The target was a type II toxin-antitoxin system RelE/ParE family toxin from Serratia.

Target sequence: MADIYLTKTFQGFAARERISDATIVKAAREMQHQRYDANLGGCVYKKRIARAGAGKRGGYRVLIVFRDEDRLFFMRGFAKSERENISADELQGLKHLAALYSWSTTGSYGG

Starting antibody Fv, numbered sequentially along each chain: VH: EVQLVESGGGLVQPGGSLRLSCAASGFTFSDYDMHWVRQAPGKGLEWVAYIDPGIGLTYYADSVKGRFTISADTSKNTAYLQMNSLRAEDTAVYYCARDLDPTNPGYLGYWGQGTLVTVSS VL: DIQMTQSPSSLSASVGDRVTITCRASQSIRNKLAWYQQKPGKAPKLLIYSASSLQSGVPSRFSGSRSGTDFTLTISSLQPEDFATYYCQQVYIMPYTFGQGTKVEIK

Backbone model:
């Protein structure tokens, strides 16, 4: 069973997109079973989720998820219907942030 | 019917620039990840670059980082590869490819015919 | 980056032969491996995805298997149209690396 953590940024996205707790839990279970759309390195993953009840208007949301053993950190979300670019600098920043969480969880502080 | 058509290949001098295009049809362009793969004459395949056109996420092979830029124009259903600071070892046929389907990410199910880039003095 | 080591580099075989091509990953890639066929002057064609799943339209004489980090493409009875170059590719972690290829030639 994974522990699920949501960043403040992700919580804002989830509220705007009306993403339920059940949807987040389902995505987390899929991540535990290695079901994701891209492994970006540094334990950072791209995960797509379908819009619940969207039907004919279609679309999906893309989540950036960091995994540290039994913990899943939902870092950012993007709605396909509202184009948002993720820059190379932003991705690197997310990977850097993910590395800091790793250090925290081991009780190590390598500076 | 899924179709991918590359264009923009040609002869260029070392240090020069070239922009490749991949015109897509037969599917919703922003729903599928796109890749560039190259093959030097008589050699194997080399993965080059990736884009999610829906969110602009990109990733590059180390051999091209800082020199190549993948992009997409969803209004034109077209992906691009901007190649700068070209070197002789960049000489290859360049293919664009699309993911097989959303449930099988990363597998290159559809390919264009390729466009030849020759980098020579 | 994950290296994919393909063997043999080439082989000669007769129509009807059983052909086996091996690809080894430098670390675990789970089942995230593809096999492609490429004929001269043509784009590659996806044969196998997820290590063992046969792509639509691909003849059943093609099969894929996995043992740890070793992956095998098997052609149970080689046909004239199967003389081509075969590539494996890992799609576990970016960058998605290819093996160097195996050329299958007529004996």
């Amino acid at each position: 069973m994974a522990d699920i953590y949501l960043t403040k940024t992700f919580q804002g996205f989830a509220a705007r997109e009306r993403i339920s707790d059940a949807t987040i839990v389902k995505a987390a279970r899929e991540m535990q079973h290695q079901r994701y759309d891209a492994n970006l390195g540094g334990c950072v993953y791209k995960k797509r989720i379908a819009r619940a009840g969207a039907g004919k208007r279609g679309g999906y949301r893309v989540l950036i998820v960091f995994r540290d053993e039994d913990r899943l950190f939902f870092m950012r979300g993007f709605a396909k219907s509202e184009r948002e670019n993720i820059s190379a600098d932003e991705l690197q920043g997310l990977k850097h942030l993910a590395a800091l969480y790793s250090w925290s969880t081991t009780g190590s502080y390598g500076g | 019917e899924v179709q991918l058509v590359e264009s923009g290949g040609g002869l260029v001098q070392p240090g020069g620039s070239l922009r490749l295009s991949c015109a897509a049809s037969g599917f919703t362009f922003s729903d599928y990840d796109m890749h560039w793969v190259r093959q030097a004459p008589g050699k194997g395949l080399e993965w080059v670059a990736y884009i999610d056109p829906g969110i602009g996420l990109t990733y590059y092979a180390d051999s091209v980082k800082g020199r190549f830029t993948i992009s997409a124009d969803t209004s034109k259903n077209t992906a691009y590869l901007q190649m700068n600071s070209l070197r002789a070892e960049d000489t290859a046929v360049y293919y664009c490819a699309r993911d097989l389907d959303p449930t099988n990410p990363g597998y290159l199910g559809y390919w264009g015919q390729g466009t030849l880039v020759t980098v020579s003095s | 980056d994950i290296q994919m080591t393909q063997s043999p580099s080439s082989l000669s075989a007769s129509v009807g032969d059983r052909v086996t091509i091996t690809c080894r990953a430098s670390q675990s890639i789970r089942n995230k491996l593809a096999w492609y066929q490429q004929k001269p002057g043509k784009a590659p064609k996806l044969l196998i995805y997820s290590a063992s799943s046969l792509q639509s339209g691909v003849p059943s004489r093609f099969s894929g298997s996995r043992s740890g980090t070793d992956f095998t493409l098997t052609i149970s009875s080689l046909q004239p149209e199967d003389f081509a170059t075969y590539y494996c590719q890992q799609v576990y972690i970016m960058p998605y690396t290819f093996g160097q290829g195996t050329k299958v030639e007529i004996k």

All structures and changes in binding described here came from computation, not from experiment.

## Mutant 1: heavy Tyr50 and Asp52

Heavy Tyr50→Ser together with heavy Asp52→Thr was predicted to impair binding severely. In the starting design these CDR-H2 residues converged on a basic patch of the target's strands: Tyr50 hydrogen-bonded to Lys46, while Asp52 lay against Lys46 and formed salt bridges with it and Arg48. The mutant could not be placed reliably on the target. Serine has far less reach than tyrosine and threonine has no charge, so either substitution could have left the patch poorly matched. The starting design remained the current lead.

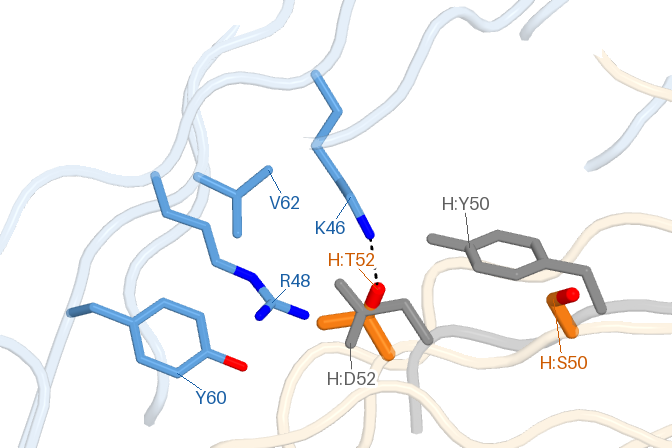
Heavy Tyr50→Ser and Asp52→Thr, with old side chains in gray, new ones in orange, and target Lys46, Arg48, Tyr60 and Val62 in blue. Only one of the repeated predictions is pictured each time, with dashes for its possible hydrogen bonds; the text counts only contacts that most of the models share.

## Mutant 2: light Arg30

Predicted affinity rose with light Arg30→Trp. Both side chains at this CDR-L1 position rested against Gln34 in a target loop, and the flat indole may have offered a better surface than the flexible, charged arginine. Nearby, light Lys32 gained a hydrogen bond to the backbone of Gln34. Farther away, heavy Asp31 came into contact with target Tyr60 and heavy Ile55 with target Ile86, although heavy Asp52 lost its salt bridge to Arg48. The benefit may therefore have involved a small resettling of the whole interface. This mutant became the current lead.

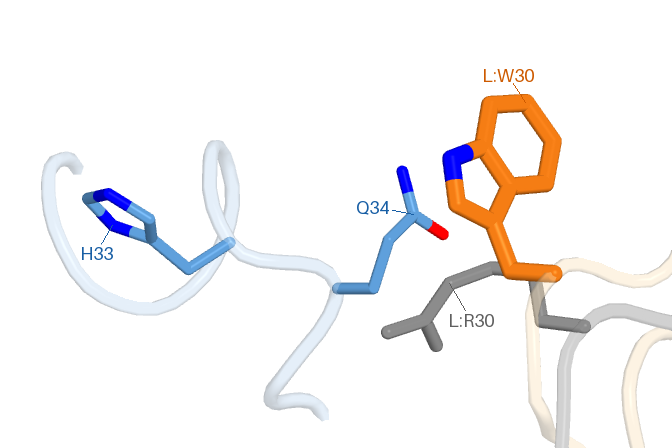
Light Arg30→Trp beside target His33 and Gln34.

## Mutant 3: light Lys32 and Met94

With light Lys32→Ser and light Met94→His, the antibody was much less likely to bind, by the model. Lys32 in CDR-L1 had lain along target Gln34 and Tyr36 and bonded to the Gln34 backbone, while Met94 in CDR-L3 had shared a main-chain hydrogen bond with target Asn39. No dependable complex emerged for the mutant. Serine was probably too short to replace lysine, and histidine might have disturbed the backbone pairing, but their effects could not be separated. Neither was kept.

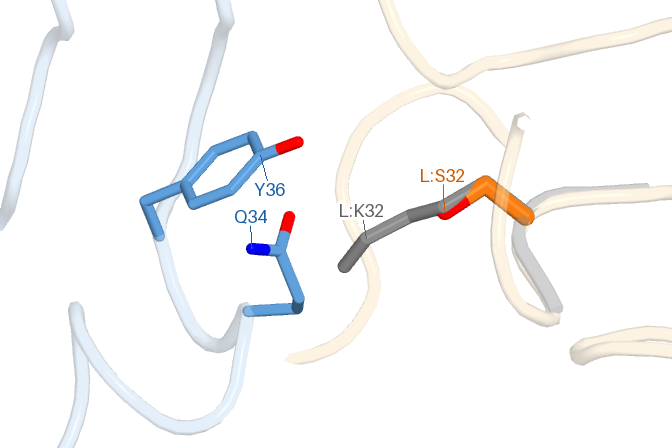
Light Lys32→Ser, overlaid on the earlier design's pose, with target Gln34 and Tyr36.

## Mutant 4: heavy Leu57 and light Tyr96

The pairing of heavy Leu57→Thr with light Tyr96→Phe was expected to hurt badly. Leu57 in CDR-H2 had nestled among target Leu40, Ile86, Leu91 and Lys46, a largely nonpolar setting well suited to leucine. Tyr96 in CDR-L3 had only grazed target Asp37 and Ala38. The mutant's position on the target was uncertain. A smaller, more polar residue at heavy 57 seemed the likelier cause, though removal of the tyrosine hydroxyl could also have contributed. The current lead stood.

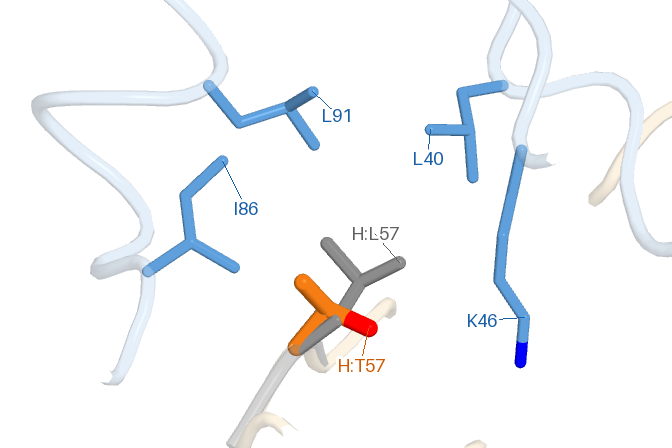
Heavy Leu57→Thr, superimposed on the earlier design's pose, among target Leu40, Lys46, Ile86 and Leu91.

## Mutant 5: heavy Gly56 and light Ile93

The modelled interaction got weaker with heavy Gly56→Ile and light Ile93→Met. Gly56 in CDR-H2 had just reached target Asn85 and Ile86, whereas isoleucine sat against Asn85. In CDR-L3, methionine kept the contacts that Ile93 had made with target Asn39 and Gly41. Heavy Asp52 recovered its salt bridge with Arg48, and heavy Asp31 lost contact with Tyr60. These exchanges did not clearly explain the decline, although replacing glycine with a branched residue might have strained the loop. Both substitutions were dropped.

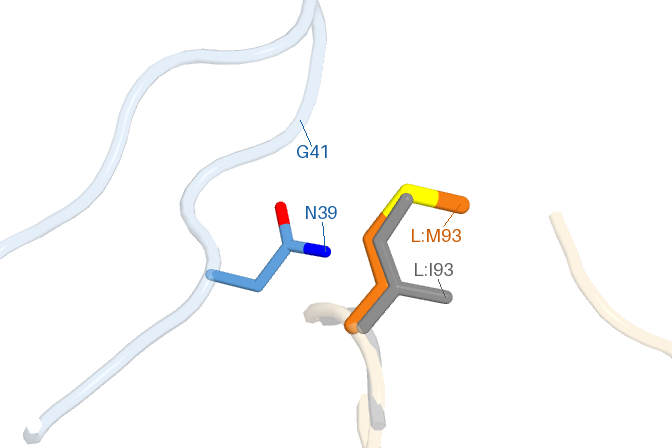
Light Ile93→Met next to target Asn39 and Gly41.

## Mutant 6: heavy Tyr32 and Gly54

Heavy Tyr32→Ile combined with heavy Gly54→Ala was predicted to improve binding. Tyr32 in CDR-H1 had made no consistent contact with the target, and isoleucine only brushed Arg48. In CDR-H2, Gly54 had lightly touched target Arg83 and Asn85, and alanine did the same with Glu84 and Asn85. Such marginal contacts explained little. The substitutions may have helped shape the loops that carried the neighbouring interface residues, but neither could be credited alone. Both were carried forward in the current lead.

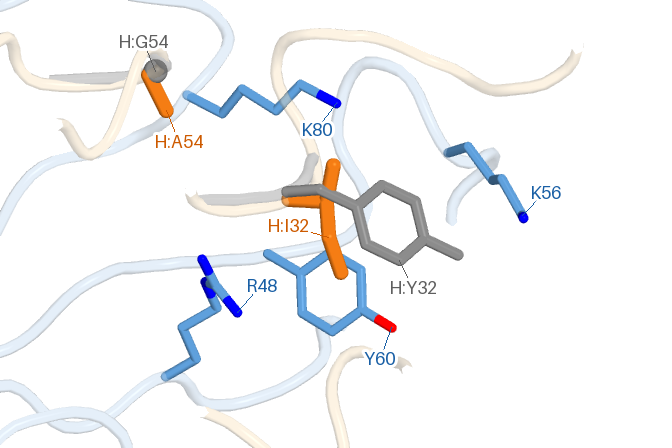
Heavy Tyr32→Ile and Gly54→Ala, shown with target Arg48, Lys56, Tyr60 and Lys80.

## Mutant 7: heavy Leu57 and light Lys32

Predicted affinity fell sharply with heavy Leu57→Phe and light Lys32→Tyr. In the current lead, Leu57 fitted against target Leu40 and Ile86, and Lys32 lay against Gln34 and Tyr36 while bonding to the Gln34 backbone. The model settled on no convincing arrangement for the mutant. Phenylalanine kept the hydrophobic character of leucine but changed its shape, and tyrosine lacked the flexibility and charged tip of lysine. Either could have spoiled the fit, and the pair was discarded.

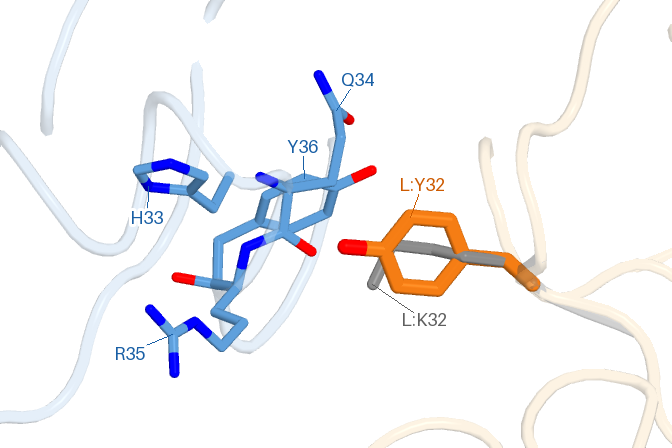
Light Lys32→Tyr, placed on the earlier design's pose, near target His33, Gln34, Arg35 and Tyr36.

## Mutant 8: light Ile93

On its own, light Ile93→Thr made the modelled interaction much weaker. Isoleucine had covered target Asn39 and Gly41. Threonine stayed against Asn39 and hydrogen-bonded to both its side chain and its backbone, but no longer reached Gly41. Heavy Asp31 gained a backbone hydrogen bond to Arg48, while light Tyr92 lost its own to Tyr36. The new polar contacts apparently did not repay the loss of nonpolar coverage and the disturbance next door in CDR-L3. Ile93 was retained.

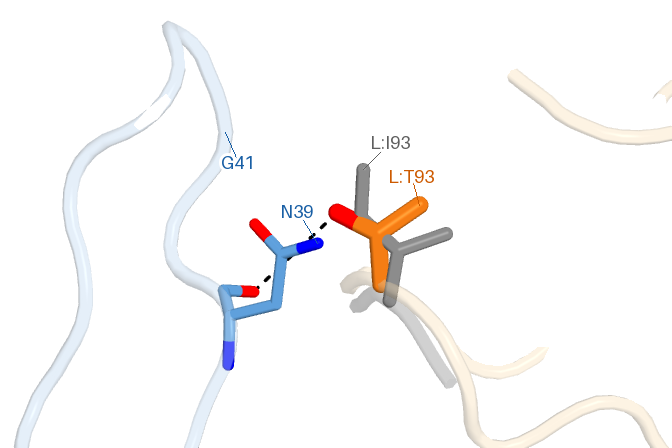
Light Ile93→Thr with target Asn39 and Gly41.

## Mutant 9: light Ile93

Light Ile93→Trp left the antibody far less likely to bind, by the model. Where isoleucine had fitted against target Asn39 and Gly41, tryptophan yielded no trustworthy binding geometry. Glycine has no side chain, so the binder approached the target's main chain closely here and may have had no room for an indole. Together with the threonine result, this suggested a need for a nonpolar side chain of moderate size. The current lead was unchanged.

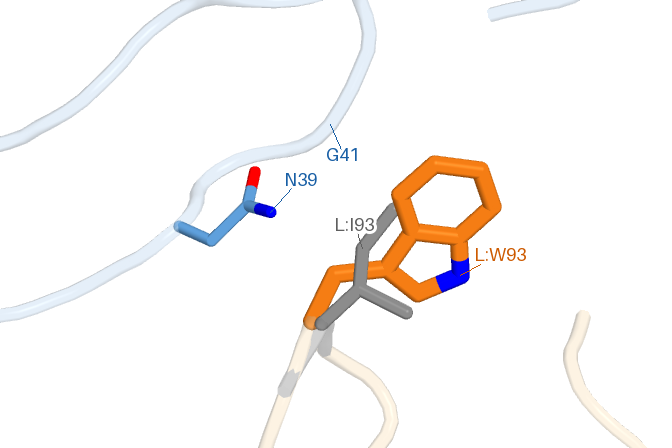
Light Ile93→Trp at target Asn39 and Gly41.

## Mutant 10: light Trp30 and Tyr96

Light Trp30→Leu with light Tyr96→Ile was expected to hurt binding. Leucine still met target Gln34, as tryptophan had. Tyr96 had skimmed target Asp37, Ala38 and Asn39, whereas isoleucine made no lasting contact. Each substitution exchanged an aromatic ring for a smaller aliphatic group, so reduced surface at either site could have accounted for the loss. Neither was adopted.

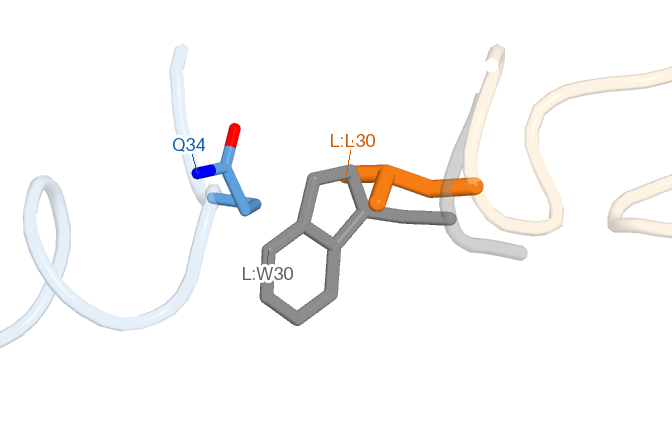
Light Trp30→Leu against target Gln34.

## Mutant 11: heavy Asp101

The modelled interaction grew stronger with heavy Asp101→Gly. Neither aspartate nor glycine at this CDR-H3 position touched the target consistently. However, the adjacent heavy Pro102 now rested on target Arg48 and Tyr60, and heavy Leu57 regained contact with Lys46. The effect was thus probably indirect: glycine permits backbone angles that other residues resist, and may have let the loop bring its proline onto the target. This mutant became the current lead.

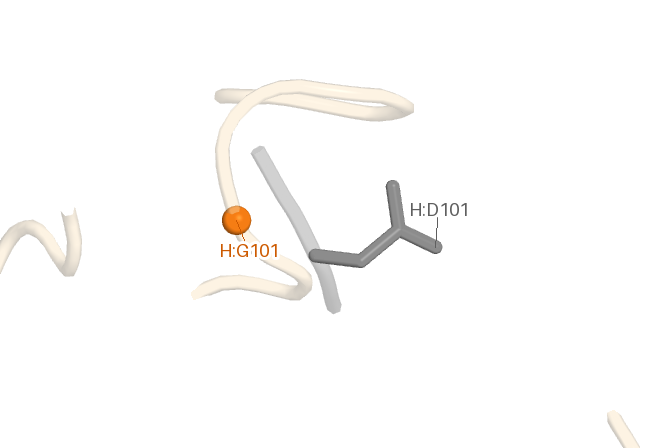
Heavy Asp101→Gly, with no target residue near enough to be drawn.

## Mutant 12: heavy Ile55

A large drop in predicted affinity followed heavy Ile55→Gln. Ile55 in CDR-H2 had occupied a hydrophobic patch formed by target Val62, Phe78 and Ile86, and its main chain had hydrogen-bonded to that of Ile86. The glutamine mutant could not be positioned with confidence. A polar amide would be costly to bury among these side chains, which probably explained the result. Isoleucine was kept.

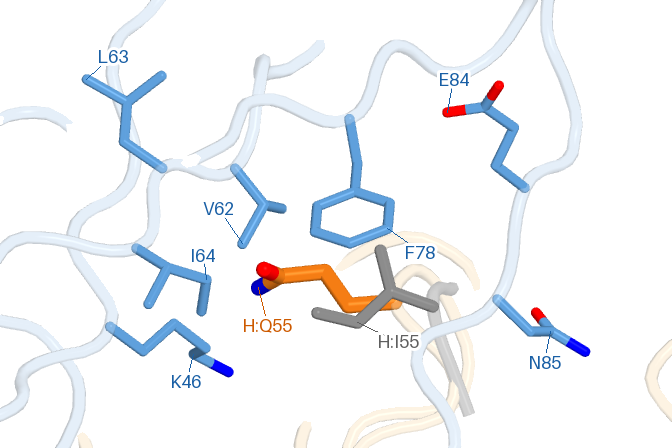
Heavy Ile55→Gln, overlaid on the earlier design's pose, with target Lys46, Val62, Leu63, Ile64, Phe78, Glu84 and Asn85.

## Mutant 13: light Trp30

Light Trp30→Phe left predicted binding essentially unchanged. Phenylalanine lay against target Gln34 just as tryptophan had. This suggested that a flat aromatic face was sufficient and that the larger ring and its nitrogen added little. With no clear gain, the current lead kept Trp30.

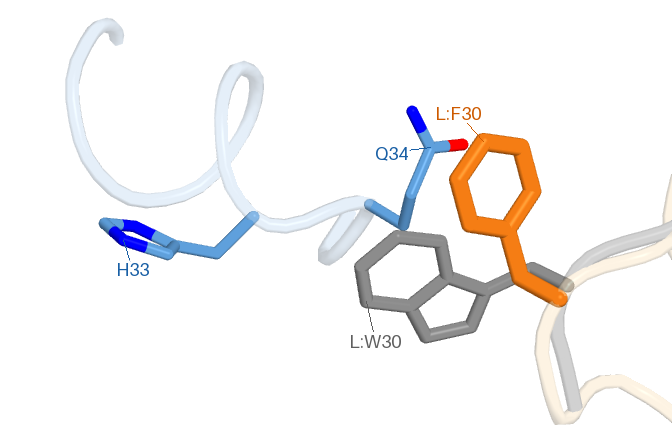
Light Trp30→Phe beside target His33 and Gln34.

## Mutant 14: heavy Ile55 and light Tyr92

Together, heavy Ile55→Tyr and light Tyr92→Asn were predicted to impair binding greatly. Tyrosine at heavy 55 preserved the contacts with target Val62 and Phe78 and the main-chain bond to Ile86. It also reached Ala79 and Lys80 and hydrogen-bonded to the Tyr60 backbone, but no longer packed against Ile86. In CDR-L3, the backbone of Tyr92 had bonded to target Tyr36 and Asn39, whereas asparagine bonded only to Tyr36. A poorer fit in the hydrophobic patch or a looser hold by CDR-L3 may have outweighed the added contacts. Both substitutions were rejected.

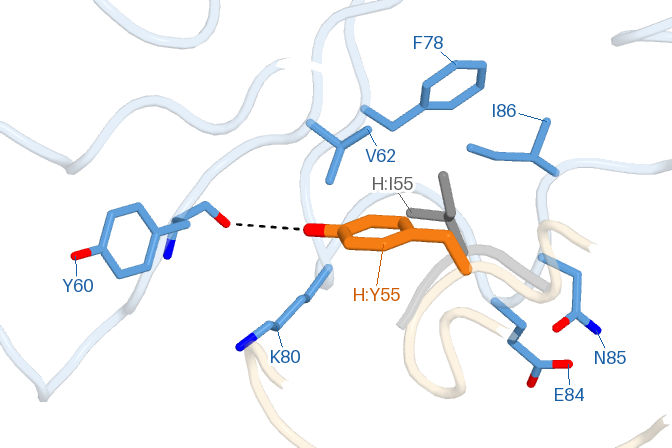
Heavy Ile55→Tyr among target Tyr60, Val62, Phe78, Lys80, Glu84, Asn85 and Ile86.

## Mutant 15: heavy Leu57 and light Tyr96

Heavy Leu57→Phe alongside light Tyr96→Phe greatly weakened the modelled interaction. Leu57 had sat against target Leu40, Lys46 and Ile86, while Tyr96 had only skirted Asp37, Ala38 and Asn39. No reliable complex was obtained. Every mutant that replaced Leu57 had behaved this way, whereas the one with isoleucine at light 96 had suffered less. That pattern pointed toward Leu57, although it was never changed alone. The current lead was retained.

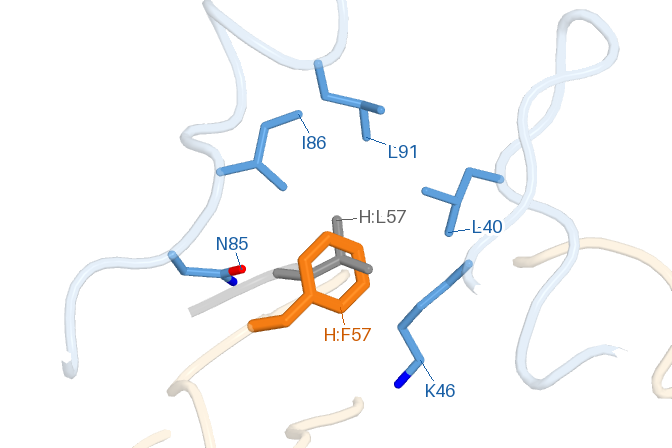
Heavy Leu57→Phe with target Leu40, Lys46, Asn85, Ile86 and Leu91.

## Mutant 16: heavy Asp31

By the model, heavy Asp31→Tyr made binding much less likely. Asp31 in CDR-H1 had rested on target Tyr60. Tyrosine spread across Gly59, Tyr60 and Lys80, hydrogen-bonded to the Tyr60 backbone, and bonded through its own backbone to Arg48. These richer contacts did not explain the loss. One possibility was the removal of negative charge near Arg48 and Lys80, the latter a salt-bridge partner of Asp31 in the starting design. The aspartate stayed.

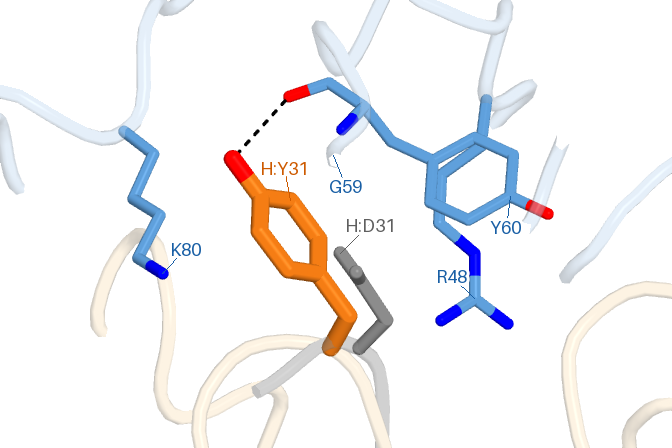
Heavy Asp31→Tyr with target Arg48, Gly59, Tyr60 and Lys80.

## Mutant 17: heavy Asp33

Heavy Asp33→Trp was expected to hurt severely. Asp33 in CDR-H1 had formed salt bridges with target Lys46 and Arg48, and the mutant had no well-defined placement on the target. Tryptophan removed the complementary charge and added considerable bulk, and both changes probably worked against the fit. The substitution was not kept.

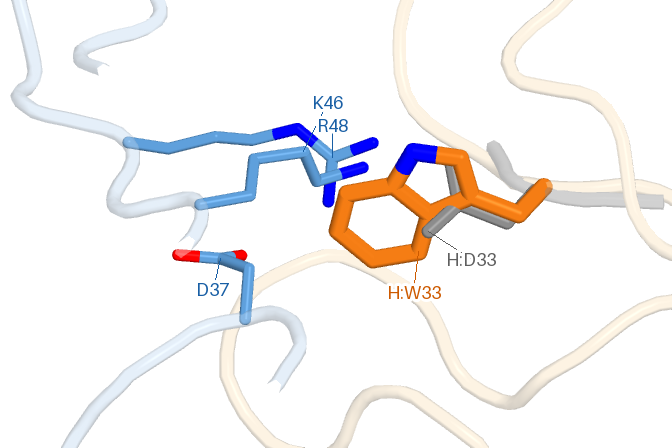
Heavy Asp33→Trp, superimposed on the earlier design's pose, facing target Asp37, Lys46 and Arg48.

## Final design and target preferences

The best design overall was mutant 11, which carried light Arg30→Trp and heavy Tyr32→Ile, Gly54→Ala and Asp101→Gly. Its predicted binding was far better than that of the starting design, and its interface was modelled with confidence.

Final sequence: VH: EVQLVESGGGLVQPGGSLRLSCAASGFTFSDIDMHWVRQAPGKGLEWVAYIDPAIGLTYYADSVKGRFTISADTSKNTAYLQMNSLRAEDTAVYYCARDLGPTNPGYLGYWGQGTLVTVSS VL: DIQMTQSPSSLSASVGDRVTITCRASQSIWNKLAWYQQKPGKAPKLLIYSASSLQSGVPSRFSGSRSGTDFTLTISSLQPEDFATYYCQQVYIMPYTFGQGTKVEIK

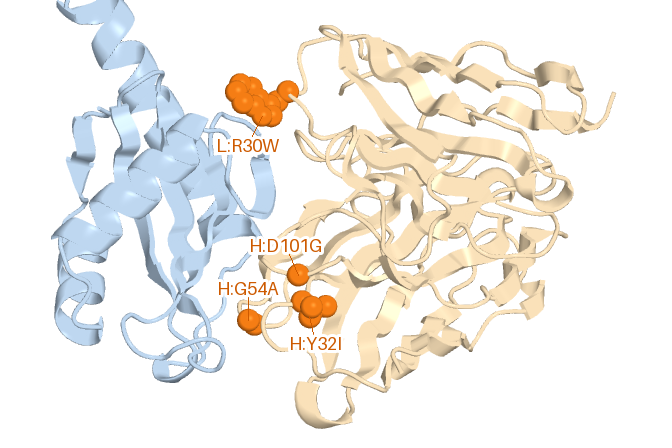
The final complex, with the target in pale blue, the binder in pale orange, and side chains that differ from the start as orange spheres.

The predictions favored small acidic residues opposite target Lys46 and Arg48. Heavy Asp33 and Asp52 formed salt bridges with both in the final design, supported by a hydrogen bond from heavy Tyr50 to Lys46, and heavy Asp31 was preferred to tyrosine beside Tyr60. The hydrophobic surface of target Leu40, Val62, Phe78 and Ile86 was best served by the branched aliphatic residues heavy Ile55 and Leu57, with heavy Tyr59 also covering Leu40. In CDR-H3, glycine at 101 was favored, apparently because it let Pro102 reach Arg48 and Tyr60, while Pro105 met Asp37.

On the light chain, the predictions favored tryptophan or phenylalanine at 30 against target Gln34, the long Lys32 along Gln34 and Tyr36, and the medium-sized, nonpolar Ile93 over Asn39 and Gly41. The backbones of light Tyr92 and Met94 completed the hold on Tyr36 and Asn39.

The predictions argued against removing acidic residues around the basic patch and against polar or much bulkier side chains at heavy 55, heavy 57 and light 93, though the evidence for heavy 57 and for bulk at heavy 55 came only from paired substitutions. Extra contacts alone did not ensure better predicted binding. The gains came from the edge of the interface and from loop positions that made little direct contact, with the central charged and hydrophobic residues left in place.